Side-chain changes in a minibinder for the DRBM domain of ribonuclease 3

The target is the double-stranded RNA-binding (DRBM) domain of ribonuclease 3 from Mycoplasmopsis synoviae: DPKSELQEYFQTISAETVKYETIEIPNKRSFESKAWHLNKIYGTGVGLSKKDAEKNAAANALSKLKT

The starting design is a 90-residue minibinder: SAEEWAESLRLFLLSLAKKAKDKAKVRRIAEEAYAEFLRIVKKYGSGERLARALERFARKVVELVAEGVGDRSPRYKDALFDIISFIFND

This is the structural model for those sequences.
């Protein structure tokens, strides 16, 4: 589960948690989510539900943070 | 903007202090890193020289923070470097 994995990644380092900013796209059939840690976006994702958009945002963040 | 990236770096480093062995040291590193990031950007401007200077700076910050936090493991340092590098490049 990418949301749990991203949370764990930051939780072992920082006192602050990952937060998701999720909005409905203008056509109202899909959602865009941004995964924030503090004041920086680490990933973005789109999905047919808020849950899926957030999962995709977390997966996107993890793909950019892997060593 | 450079100031936004410097603030992102400062906030990230400050968020490490709560779990740190030497909290005061980590907080000091955060404030000094803000100023140093801006100085480096002003000195080199853009391009490959700036990128290399920021990489060296990130590596230095990782070592200082790892010492202050009390975790020198490769996994921890790699995570720090990856996050700091992300901040500098996004």
């Amino acid at each position: 589960d990418p949301k749990s994995e991203l949370q764990e990644y930051f939780q072992t380092i920082s006192a602050e948690t990952v937060k998701y900013e999720t909005i409905e796209i203008p056509n109202k059939r899909s959602f865009e989510s941004k995964a924030w840690h503090l004041n920086k976006i680490y990933g973005t994702g789109v999905g047919l539900s808020k849950k899926d958009a957030e999962k995709n945002a977390a997966a996107n963040a993890l793909s950019k943070l892997k060593t | 903007s450079a100031e936004e990236w410097a603030e992102s770096l400062r906030l990230f480093l400050l968020s490490l202090a709560k779990k740190a062995k030497d909290k005061a040291k980590v907080r000091r590193i955060a404030e000094e890193a803000y100023a140093e990031f801006l100085r480096i950007v002003k000195k080199y401007g853009s391009g490959e020289r700036l990128a290399r200077a920021l990489e060296r700076f990130a590596r230095k910050v990782v070592e200082l923070v790892a010492e202050g936090v009390g975790d020198r493991s490769p996994r921890y340092k790699d995570a720090l470097f990856d996050i700091i590098s992300f901040i500098f490049n996004d």

The site on the target includes a helical stretch from Glu8 to Ile13 and the loop that follows, Ser14 to Glu16. Beside these lie the strand residues His37, Lys40, Ile41 and Tyr42, the loop residues Leu38 and Asn39, and Lys64 and Leu65 from another helix.

The starting binder meets this surface with two helices. Helix 1 runs along the target's loops and also reaches Ile13 and His37, while helix 4 covers the largely hydrophobic area around the target's Tyr9, Phe10 and Tyr42. All structures and outcomes here are computed predictions, and none has been tested by experiment.

Variant 1. K19A+I83A shortens a side chain on each of these helices. The binder's Lys19 hydrogen-bonds to the target backbone at Gln11 and Ser14, and its Ile83 rests against the target's Tyr9, Phe10 and Tyr42. The variant scores below the starting design and is dropped. It has no reliable placement on the target, so its contacts are unknown. Alanine can neither make lysine's hydrogen bonds nor fill isoleucine's space, and either loss could be responsible.

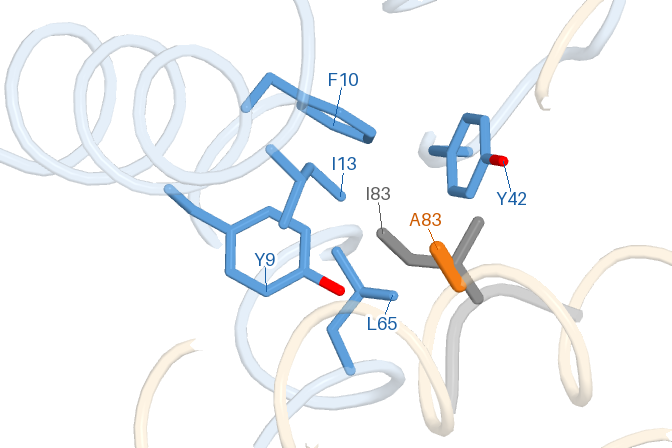
I83A is shown with the target's Tyr9, Phe10 and Tyr42, with the old side chain in gray, the new one in orange and target residues in blue. The close-ups each come from a single predicted structure, whose polar contacts are dashed; the text goes by what most predictions agree on, which may be fewer bonds.

Variant 2. I83Y puts an aromatic ring on helix 4, where isoleucine meets the target's Tyr9, Phe10 and Tyr42. The mutation is predicted to weaken binding, so the starting design stays. The position of the new ring is uncertain. An aromatic patch does not necessarily welcome another aromatic residue, and tyrosine's flat, hydroxyl-tipped side chain probably fits here less well than compact isoleucine.

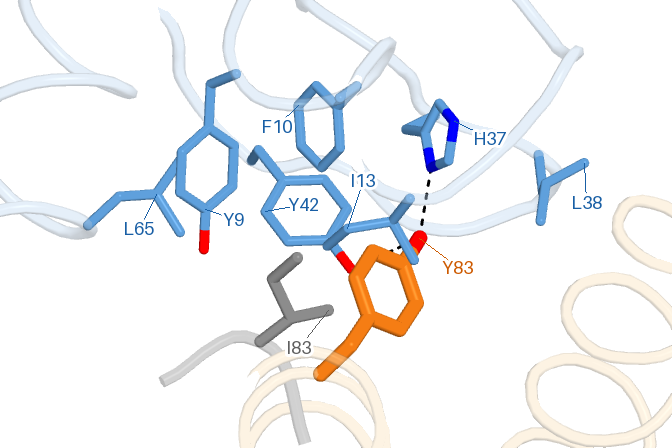
I83Y is drawn among the target's Tyr9, Phe10, Ile13 and Tyr42.

Variant 3. S15L replaces a helix 1 serine that hydrogen-bonds to the target's Ser14 and pairs backbone to backbone with its Ala15. The modelled interface deteriorates, and the mutation is not kept. No dependable bound arrangement emerges. Because the two backbones come so close here, leucine may be too large to fit between the proteins.

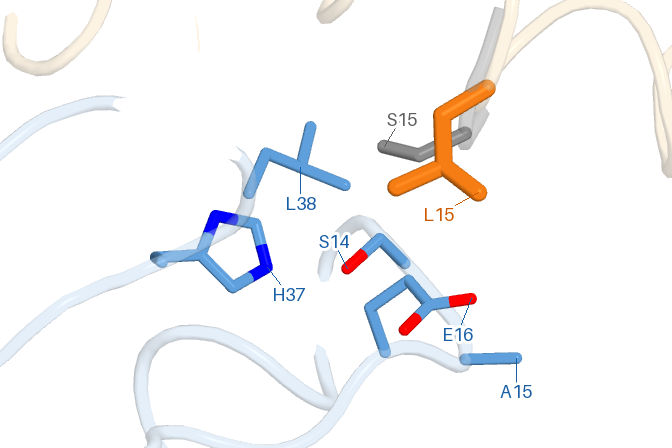
S15L appears beside the target's Ser14, Ala15 and Glu16.

Variant 4. S8D+S15A changes the same serine, with its bonds to the target's Ser14 and Ala15, along with Ser8 on helix 1, which hydrogen-bonds to the target's Asn39. The pair scores about level with the starting design, which remains the best design so far. The variant's contacts cannot be assigned with confidence. The result fits the idea that position 15 tolerates a small residue more readily than leucine, although the two mutations could be offsetting each other.

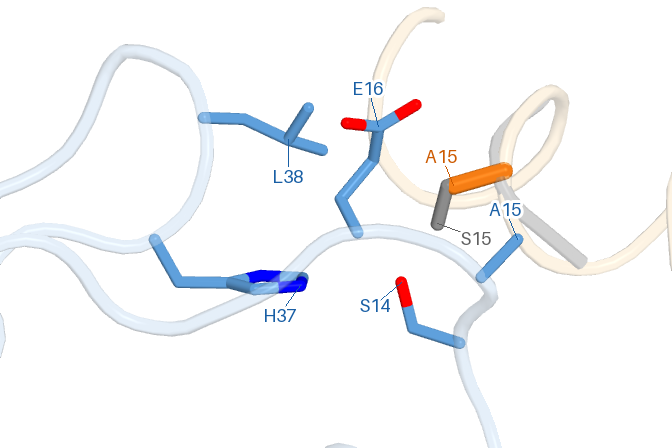
S15A is shown near the target's Ser14, Ala15, His37 and Leu38.

Variant 5. F12L removes a helix 1 ring that lies against the target's Ile13 and His37. This is predicted to strengthen binding, and the variant becomes the best design so far. Leu12 only grazes the target's Ile13, His37 and Leu38, but contacts shift elsewhere. The binder's Lys18 gains a salt bridge with the target's Glu16, and its Tyr76 and Ala79 settle against the target's Thr12, while its Ser15 loses the backbone bond to Ala15. The smaller side chain may let the whole binder seat itself more favorably.

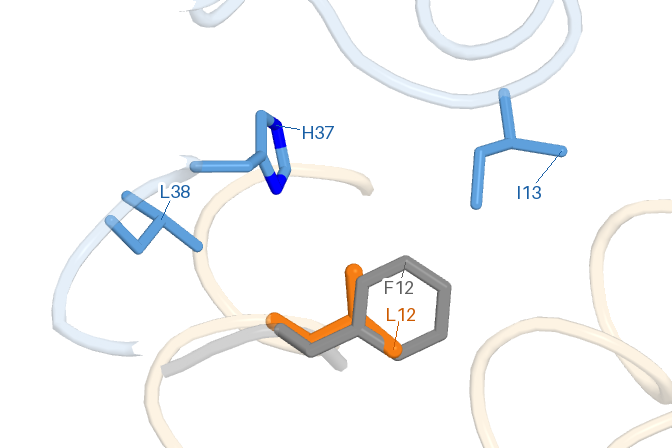
F12L is drawn with the target's Ile13, His37 and Leu38.

Variant 6. A79T+L80V alters neighbors on helix 4, where Ala79 touches the target's Thr12 and Leu80 its Ile13. The variant scores far below the F12L design and is discarded. How it would sit on the target is unclear. Threonine and valine both branch at the beta carbon, which tends to suit a helix less well than alanine or leucine, and valine also has less reach than leucine. Neither mutation can be blamed separately.

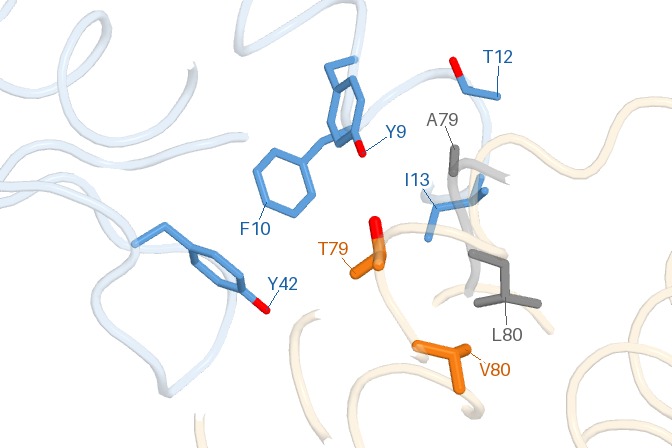
A79T+L80V is laid onto the earlier design's pose, near the target's Tyr9, Thr12 and Ile13.

Variant 7. I83W changes the helix 4 isoleucine, which in the F12L design nestles among the target's Tyr9, Phe10, Ile13 and Tyr42. Predicted binding weakens sharply, and Ile83 is retained. There is no trustworthy model of the complex, but tryptophan, like tyrosine, is plausibly too broad for the space among these residues.

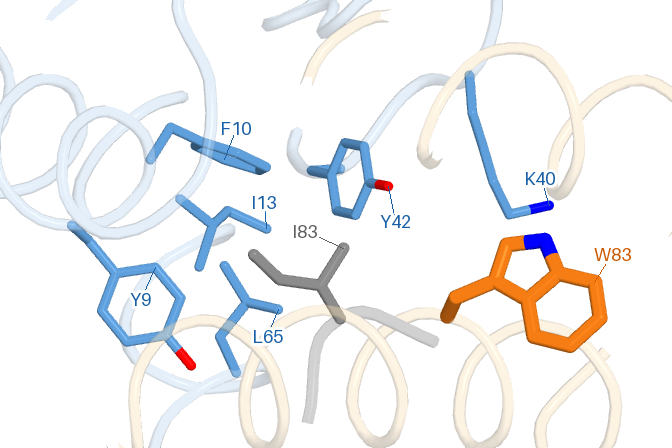
I83W is overlaid on the earlier design's pose, with the target's Tyr9, Phe10, Ile13 and Tyr42.

Variant 8. I83M offers the same target cluster of Tyr9, Phe10, Ile13 and Tyr42 a flexible, nonpolar side chain close to isoleucine in volume. The modelled interface deteriorates greatly, leaving the F12L design in place. Again the binder's position is unresolved. Excess bulk cannot explain every result at position 83, so the likelier requirement is the particular branched shape of isoleucine.

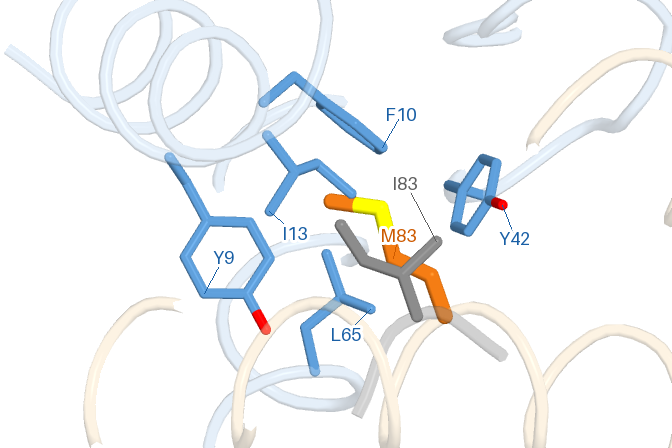
I83M is shown with the target's Tyr9, Phe10, Ile13, Tyr42 and Leu65.

Variant 9. D82N turns a helix 4 carboxylate, hydrogen-bonded to the target's Tyr9, into a neutral amide. It scores far above the best design so far and is carried forward with F12L. Asn82 keeps the bond to Tyr9 and adds another to the backbone of the target's Leu65. An amide can donate a hydrogen bond to a backbone carbonyl, which a charged aspartate cannot do. That ability, perhaps with a lower cost of shedding water, probably accounts for the gain.

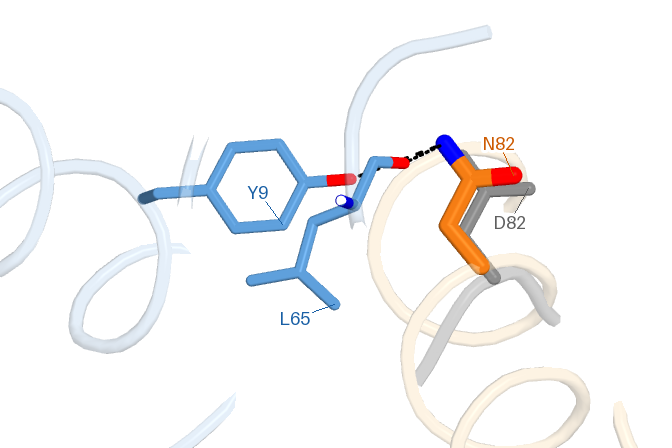
D82N appears next to the target's Tyr9 and Leu65.

Variant 10. I87Y enlarges a residue near the end of helix 4 that leans on the target's Lys40. The mutation is predicted to weaken binding greatly and is rejected. Tyr87 still touches Lys40 and even hydrogen-bonds to the target's Tyr42. Elsewhere, however, the binder's Leu11 leaves the target's Asn39, its Ser15 loses the bond to Ser14, and its Asp90 parts from Lys40. The ring seems to nudge the binder out of position, so that a local gain costs contacts as far away as helix 1.

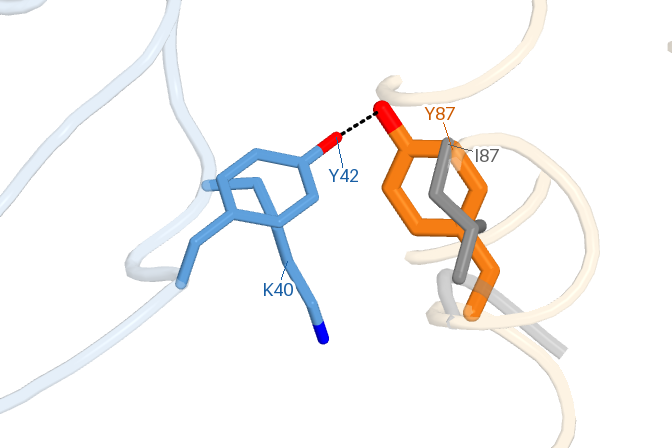
I87Y is drawn beside the target's Lys40 and Tyr42.

Variant 11. A79R puts a long, positively charged side chain on helix 4, where alanine now contacts the target's Tyr9 and Thr12. The modelled interface improves, and A79R joins F12L+D82N. Arg79 preserves both contacts, hydrogen-bonds to Thr12 and forms a salt bridge with the target's Glu8. The binder's Arg75 also gains a salt bridge with Glu8. Arginine likely suits this spot because its hydrocarbon stem maintains the packing while its charged tip reaches polar partners.

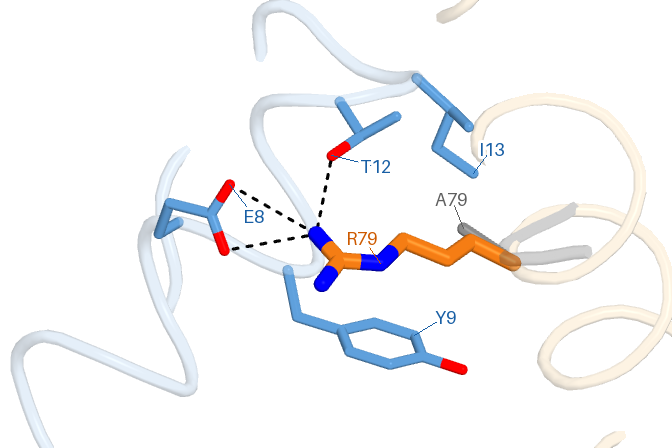
A79R is shown with the target's Glu8, Tyr9 and Thr12.

Variant 12. W5R replaces a tryptophan early in helix 1 that only brushes the target's Lys40. The variant scores above the best design so far and takes its place. Arg5 makes no lasting contact with the target, so the contacts do not explain the gain.

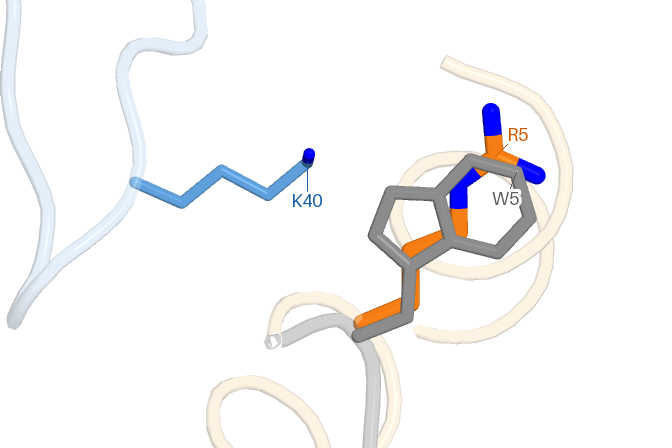
W5R is drawn with the target's Lys40.

Variant 13. L16A+D90N trims a helix 1 leucine that lies on the target's Ile13 and Ser14, and neutralizes the binder's last side chain, which skims the target's Lys40 and Ile41. Together the mutations are predicted to strengthen binding, and both are kept. Ala16 has only slight contact with Ile13, while Asn90 makes a backbone hydrogen bond with Lys40. The binder's Ser15 now presses against the target's Ser14 and hydrogen-bonds to the backbone of Ala15 and Glu16. Helix 1 may fit the loop more closely, or the terminus may be better anchored, but the two effects cannot be separated.

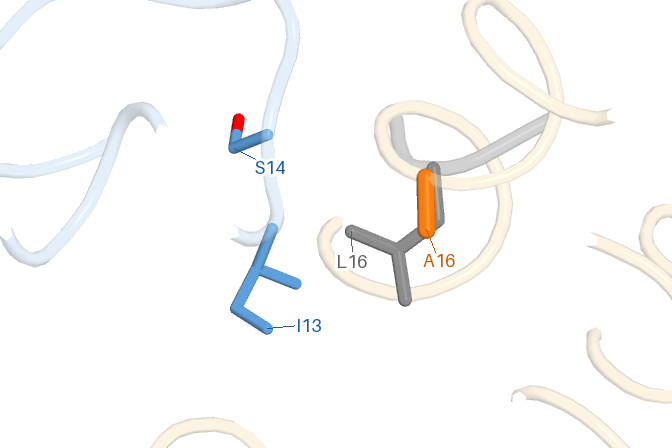
L16A appears beside the target's Ile13 and Ser14.

Variant 14. E7H exchanges a helix 1 glutamate that lightly touches the target's Asn39. Predicted binding is essentially unchanged, so Glu7 stays. His7 makes the same marginal contact, which suggests that this position is too peripheral for the swap to matter.

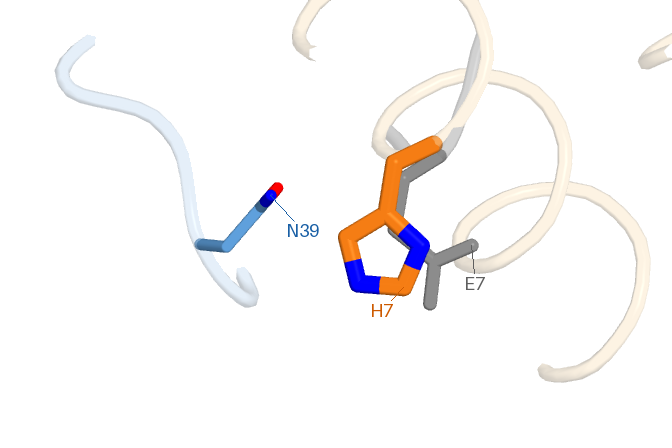
E7H is shown near the target's Asn39.

Variant 15. K19R keeps the positive charge of a helix 1 lysine that now hydrogen-bonds to the backbone of the target's Gln11 and lies along its Ser14 and Ala15. The variant scores about the same as the best design so far and is not adopted. Arg19 retains these contacts and adds a hydrogen bond to the Ser14 backbone. Both long side chains appear to do the same job, and an extra bond in a model need not bring a net benefit.

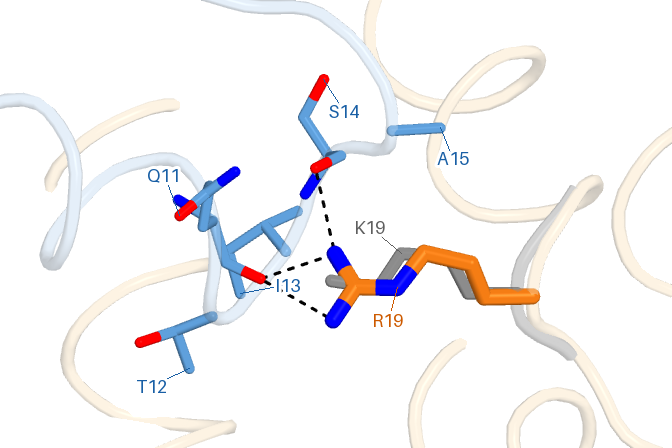
K19R is drawn with the target's Gln11, Ser14 and Ala15.

Variant 16. A16V adds bulk on helix 1, where alanine just reaches the target's Ile13. The quality of the modelled interface holds roughly steady, and Ala16 remains. Val16 and the binder's Leu12 both pack against Ile13, while the binder's Ser15 regains its backbone pairing with the target's Ala15 but loses its packing against Ser14. These small adjustments may cancel out.

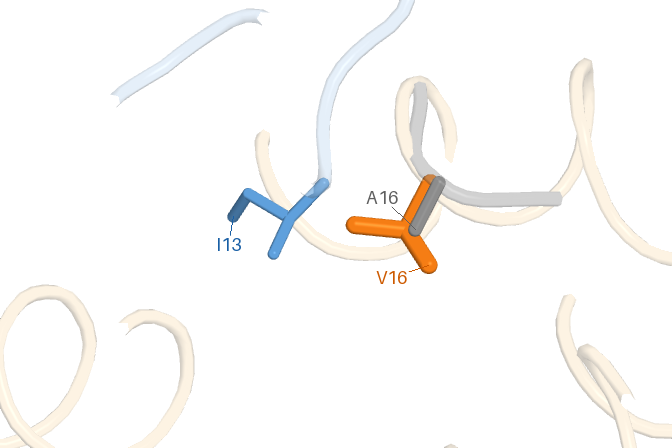
A16V is shown next to the target's Ile13.

The best design overall is variant 13, which carries W5R+F12L+L16A+A79R+D82N+D90N, scores far above the starting design and has a confidently predicted interface: SAEERAESLRLLLLSAAKKAKDKAKVRRIAEEAYAEFLRIVKKYGSGERLARALERFARKVVELVAEGVGDRSPRYKDRLFNIISFIFNN

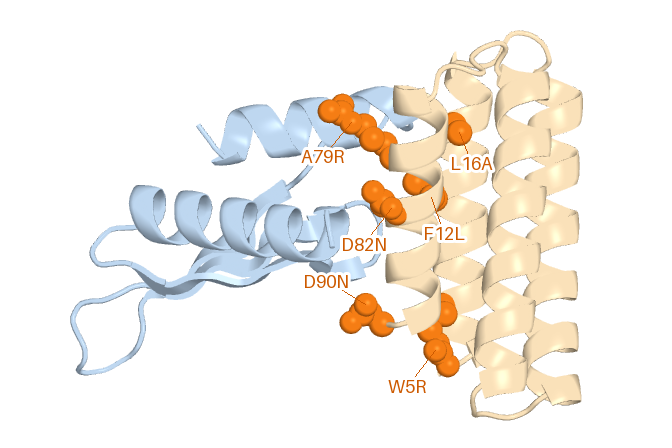
The whole final complex is shown with the target in pale blue, the binder in pale orange and the side chains that differ from the start as orange spheres.

The predictions favor a binder whose helix 4 presents a closely fitted hydrophobic face. At its center is Ile83, set among the target's Tyr9, Phe10, Ile13 and Tyr42. Around it, the binder's Tyr76 and Leu80 cover the target's Ile13, Phe86 lies against the target's Lys40, Tyr42, Lys64 and Leu65, and Ile87 rests on Lys40. At the edges of this face, the models prefer Asn82, a neutral donor for the target's Leu65 backbone, and Arg79, which joins Arg75 in pairing with the target's Glu8.

On helix 1, the predictions favor modest side chains where the proteins come close: leucine over phenylalanine at position 12, serine over leucine at 15, and either alanine or valine at 16. The binder's Ser8 and Leu11 meet the target's Asn39, Lys18 pairs with the target's Glu16, and lysine or arginine at 19 reaches the target backbone. The models disfavor tyrosine, tryptophan or methionine at 83, tyrosine at 87, and the combinations K19A+I83A and A79T+L80V. Across the site, they appear to reward side chains that let both helices stay seated on the target together.